Fitting a nanobody to a cupin surface

How does a protein grip a surface made largely of prolines, small side chains and exposed backbone, with an occasional leucine or polar group? That is the problem this site on a cupin type-2 domain-containing protein poses to a nanobody. Every structure, gain and loss described here is a computational estimate, not a measurement.

The target sequence is: MMSTRVVSTAGEGEELTAPDATITVRISGKHTGGAFELFEVDAPRGEAAPPHRTPWPKAYYVVHGRMAVLLDGELHDLSPGSAIVIPPNAPHTFTVHTPSVQFLAFAVGDVMSAFFRDLSSHGLEALGRHGVTQ

The starting nanobody is: EVQLVESGGGQVETGGSLRLSCQASGSLSDIWAMAWFRQRPGKEREFVATIFLRGGKTTYGSSVKGRFTISRDNAKSTVYLQMNSLKPEDTAVYYCYALSYTGDSWGQGTQVTVSS

Numbering runs sequentially along each chain, not by an antibody scheme. Each candidate is made from the best design so far, the incumbent.

The first candidate has aspartate in place of Arg54, in CDR2. Benchmarked against the incumbent, it ranks far lower for predicted binding. The arginine lies against target Glu47 and hydrogen-bonds to its backbone, whereas the variant has no reliable docking position. Repulsion between two carboxylates is a plausible cause.

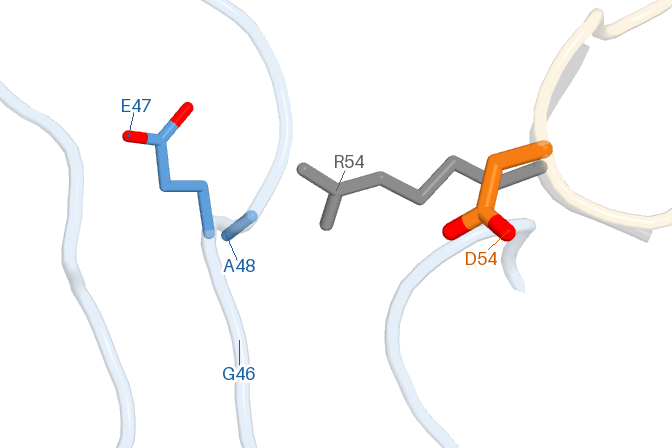
Aspartate in place of Arg54, overlaid on the earlier pose near target Gly46, Glu47 and Ala48, with the old side chain gray, the new one orange and target residues blue. Each close-up shows one of several predicted models, with close polar atoms joined by dashes; the description keeps to bonds found in a majority of the models.

Next comes tyrosine in place of Asp104, in CDR3. According to the structural model, this greatly decreases binding. The aspartate only grazes target Gln134. A bulky ring may not fit there, but the new complex is too uncertain to tell.

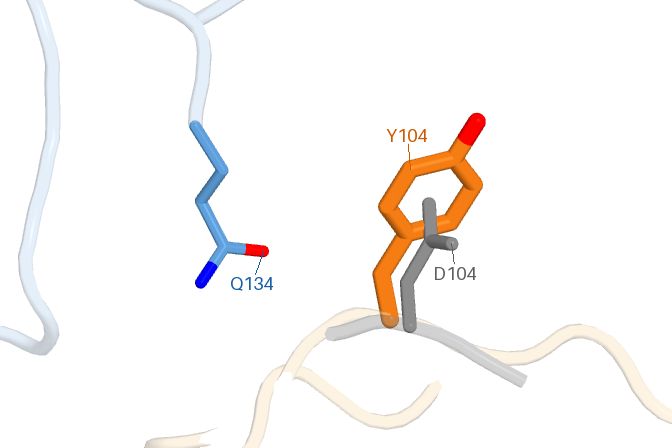
Tyrosine in place of Asp104, with target Gln134.

Another candidate combines asparagine in place of Arg54 with valine in place of Ser100, in CDR3. Their predicted effect is to reduce binding sharply. In the incumbent, Arg54 engages target Glu47, and the backbone of Ser100 hydrogen-bonds to target Gln134. The variant cannot be placed with confidence, and the two effects cannot be separated.

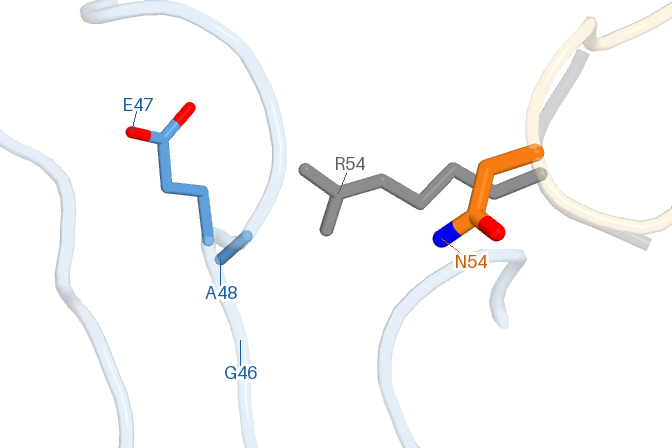
Asparagine in place of Arg54, overlaid on the earlier pose near target Gly46, Glu47 and Ala48.

The candidate with isoleucine in place of Ala35, in CDR1, is predicted to be a much weaker binder than the incumbent. Alanine just reaches target Leu124, and enlarging it yields no convincing complex. The branched side chain may crowd its neighbors.

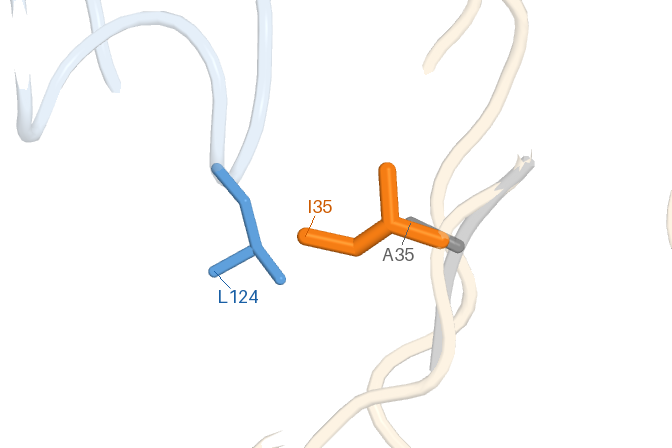
Isoleucine in place of Ala35, overlaid on the earlier pose beside target Leu124.

With alanine in place of Gly103, in CDR3, the modelled complex seems more loosely bound. Glycine makes only glancing contact with target Gln134, and the variant's placement is uncertain, so contacts explain little. The loop may need glycine's backbone freedom.

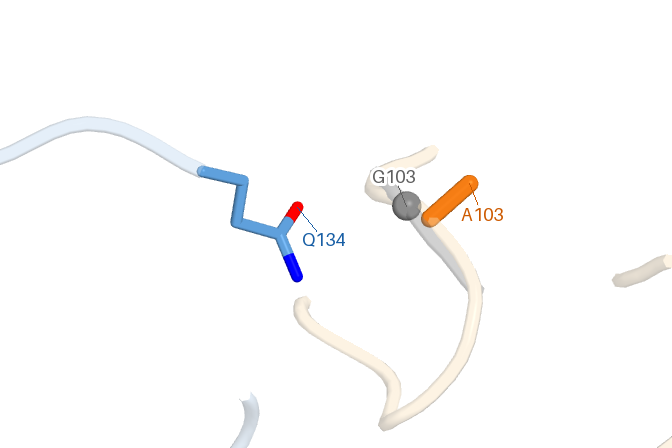
Alanine in place of Gly103, with target Gln134.

With glutamate in place of Thr50 and methionine in place of Phe52, both in CDR2, the nanobody is expected to prove a far inferior binder. Threonine hydrogen-bonds to the backbone of target Leu124, while phenylalanine rests on target Pro19, Gly123 and Leu124. The two flexible substitutes give no dependable arrangement, and either could be responsible.

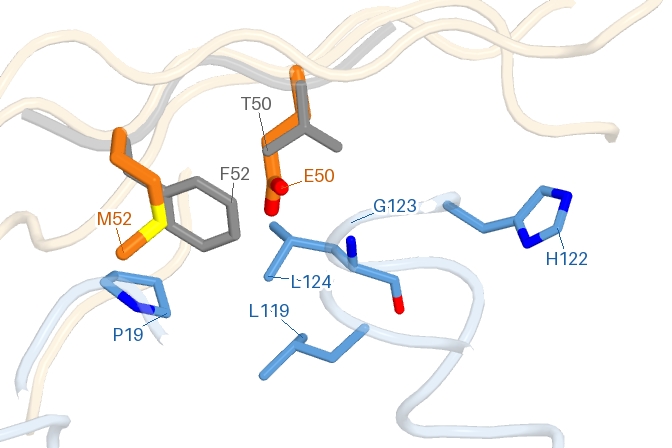
Glutamate in place of Thr50 and methionine in place of Phe52, overlaid on the earlier pose near target Pro19, Leu119, His122, Gly123 and Leu124.

Leucine in place of Phe52, benchmarked against the incumbent, ranks far lower in computed binding. The ring spans target Pro19, Gly123 and Leu124, and with leucine no clear binding mode emerges. Hydrophobicity alone appears insufficient, so size and shape probably matter.

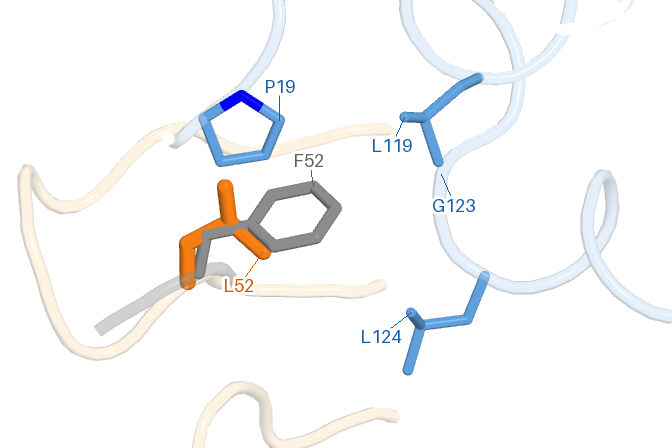
Leucine in place of Phe52, overlaid on the earlier pose near target Pro19, Leu119, Gly123 and Leu124.

Now consider valine in place of Gly55, in CDR2. According to the model, it increases binding. Glycine has no steady partner, whereas valine settles against target Pro19. Covering that nonpolar ring plausibly outweighs the accompanying loss of the hydrogen bond from binder Arg54 to the backbone of target Glu47. This candidate becomes the incumbent.

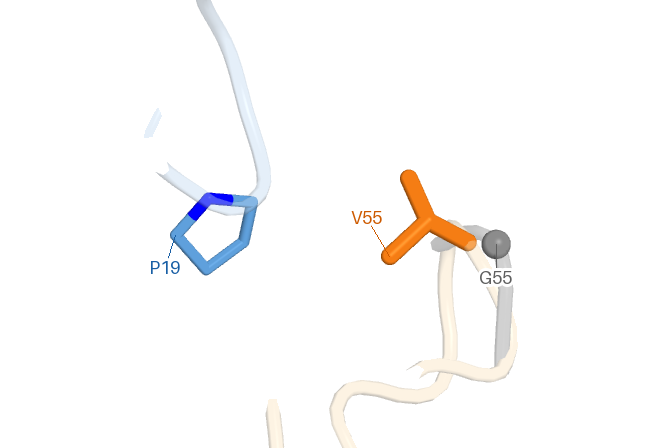
Valine in place of Gly55, with target Pro19.

What isoleucine in place of Thr50 does to predicted binding is reduce it greatly. Threonine touches target Gly123 and Leu124 and hydrogen-bonds to the latter's backbone. Isoleucine's side chain cannot make that bond, which may be why the variant finds no secure position.

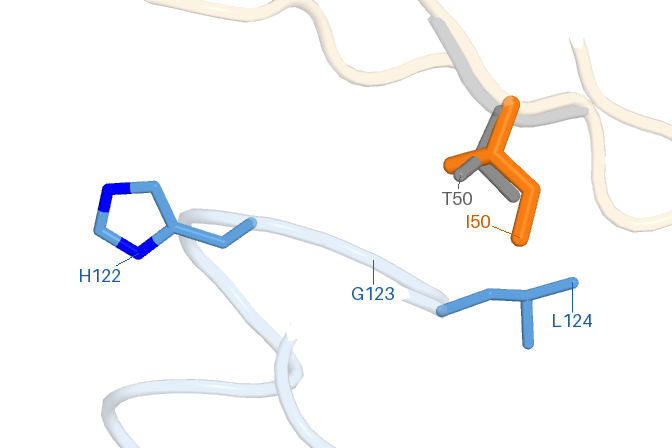
Isoleucine in place of Thr50, overlaid on the earlier pose near target His122, Gly123 and Leu124.

The candidate with serine in place of Tyr101 and glycine in place of Asp104, both in CDR3, is modelled as a much weaker binder than the incumbent. Tyrosine lies against target Glu47 and Pro50 and hydrogen-bonds to the backbone of target Ala48, while the aspartate skims target Gln134. No trustworthy complex results. Losing the ring is a likely cause, though glycine may also loosen the loop.

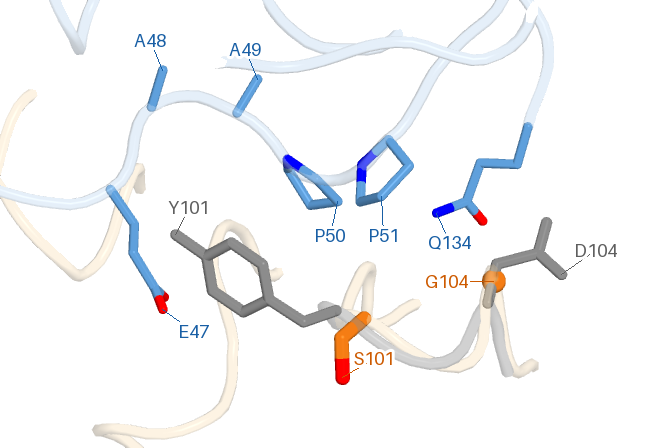
Serine in place of Tyr101 and glycine in place of Asp104, overlaid on the earlier pose near target Glu47 through Pro51 and Gln134.

With leucine in place of Ser100, the computed complex seems far more loosely bound. Serine now only brushes target Pro50 and Gln134, and the variant's docking is unresolved. Such faint contacts do not explain so large a loss.

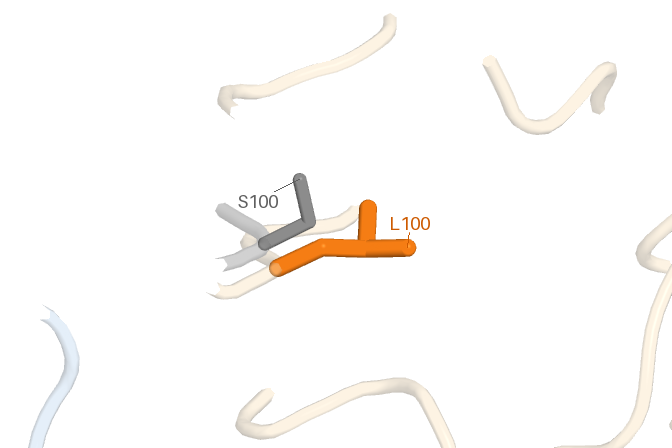
Leucine in place of Ser100, with no target residue close enough to be drawn.

With isoleucine in place of Arg54, the nanobody is expected to be a far poorer binder. In this incumbent, arginine forms a salt bridge with target Glu47, while the variant has no well-defined placement. Together with the aspartate and asparagine candidates, this suggests a need for reach and positive charge.

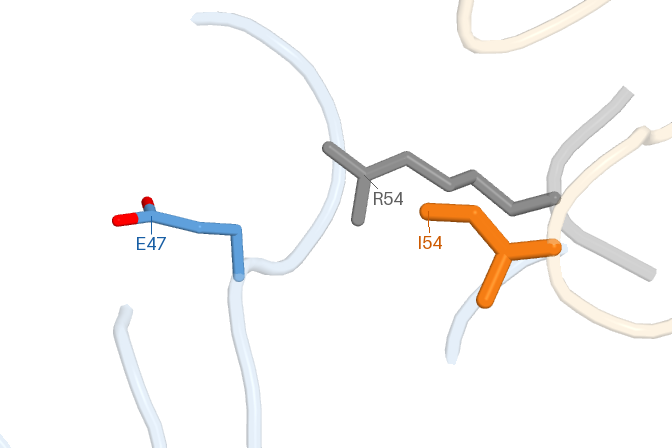
Isoleucine in place of Arg54, with target Glu47.

Aspartate in place of Thr50, set against the incumbent, ranks higher for predicted binding. It keeps both the contact with target Leu124 and the hydrogen bond to its backbone, though it no longer rests on target Gly123. Binder Trp32 gains contacts with target Asp20 and Ala48, while binder Phe47 leaves target His122 and binder Lys57 loses its hydrogen bond to target Ser120. A short carboxylate may suit the backbone amide, although the gain could also come from the wider adjustment. Asp50 joins Val55 in the incumbent.

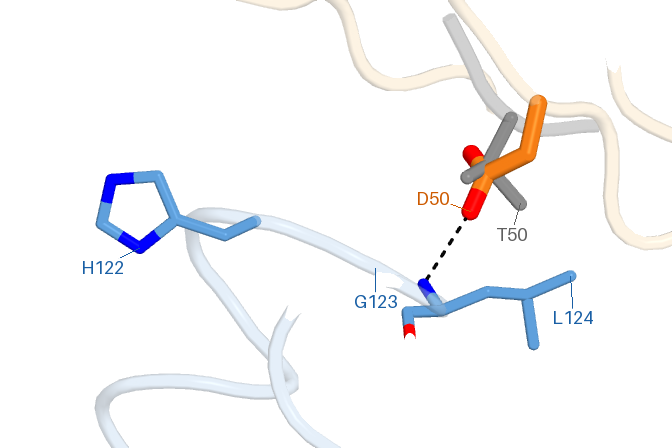
Aspartate in place of Thr50, with target His122, Gly123 and Leu124.

Next come serine in place of Leu99 and threonine in place of Asp104, both in CDR3. According to the model, the pair increases binding. Serine hydrogen-bonds to target Gln134 where leucine simply leaned on it, and threonine makes fuller contact with that glutamine than aspartate did. Binder Tyr101 also gains contacts with target Pro51 and Thr93. Small polar groups seem to suit the glutamine, but neither replacement can take sole credit. Both are carried forward.

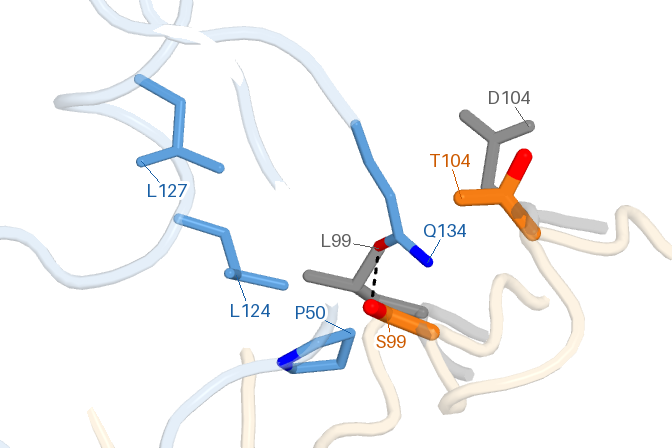
Serine in place of Leu99 and threonine in place of Asp104, with target Pro50, Leu124, Leu127 and Gln134.

Another candidate has tryptophan in place of Phe52 and serine in place of Tyr101. Their computed effect is to reduce binding greatly. On the target, tryptophan keeps Pro19 and Gly123, adds Thr17, Ala18 and Leu119, and loses Leu124. Serine touches and hydrogen-bonds to target Glu47 but gives up tyrosine's hold on target Ala49, Pro50, Pro51 and Thr93. Either loss may matter, and the larger ring's extra contacts evidently do not compensate.

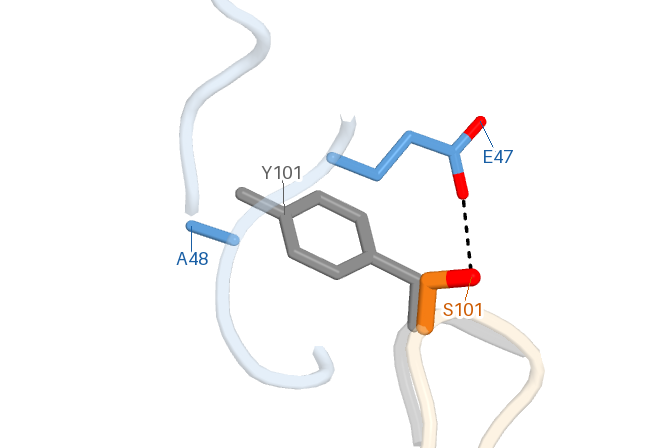
Serine in place of Tyr101, with the old binder overlaid on the new pose near target Glu47 and Ala48.

The candidate with isoleucine in place of Thr59, in CDR2, is predicted to be a much weaker binder than the incumbent. Both side chains meet target His122 and Gly123, and isoleucine adds target Ser121, so the contacts do not explain the drop. A hydroxyl may simply suit this polar stretch better.

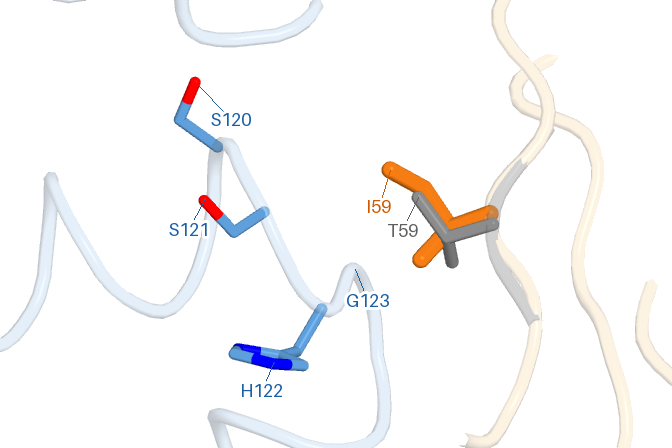
Isoleucine in place of Thr59, with target Ser120, Ser121, His122 and Gly123.

The best design overall carries Asp50, Val55, Ser99 and Thr104. It ranks far above the start in predicted binding, and its interface is modelled with confidence.

Its sequence is: EVQLVESGGGQVETGGSLRLSCQASGSLSDIWAMAWFRQRPGKEREFVADIFLRVGKTTYGSSVKGRFTISRDNAKSTVYLQMNSLKPEDTAVYYCYASSYTGTSWGQGTQVTVSS

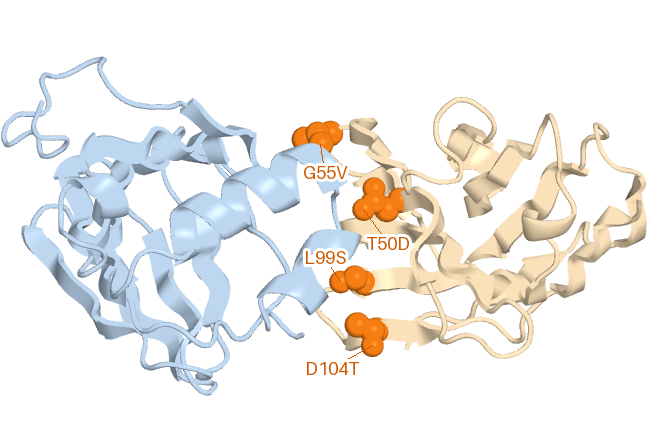
The whole final complex, with the target pale blue, the binder pale orange and side chains that differ from the start as orange spheres.

The predictions favor a binder that covers this target's prolines and Leu124 with aromatic and other nonpolar groups. Binder Trp32, Phe52 and Val55 gather on target Pro19, binder Tyr101 lies across target Pro50 and Pro51, and binder Phe52 and Tyr97 meet target Leu124. Around this packing, they favor a short hydrogen-bond acceptor at binder position 50 for the backbone of target Leu124, arginine at 54 facing target Glu47, and the small polar pair at 99 and 104 beside target Gln134.

They disfavor added bulk at binder positions 35, 100 and 103, tyrosine at 104, isoleucine at 50 or 59, leucine at 52, and removal of the arginine at 54. Losing the ring of binder Tyr101 also looks costly, although that change appears only alongside other replacements.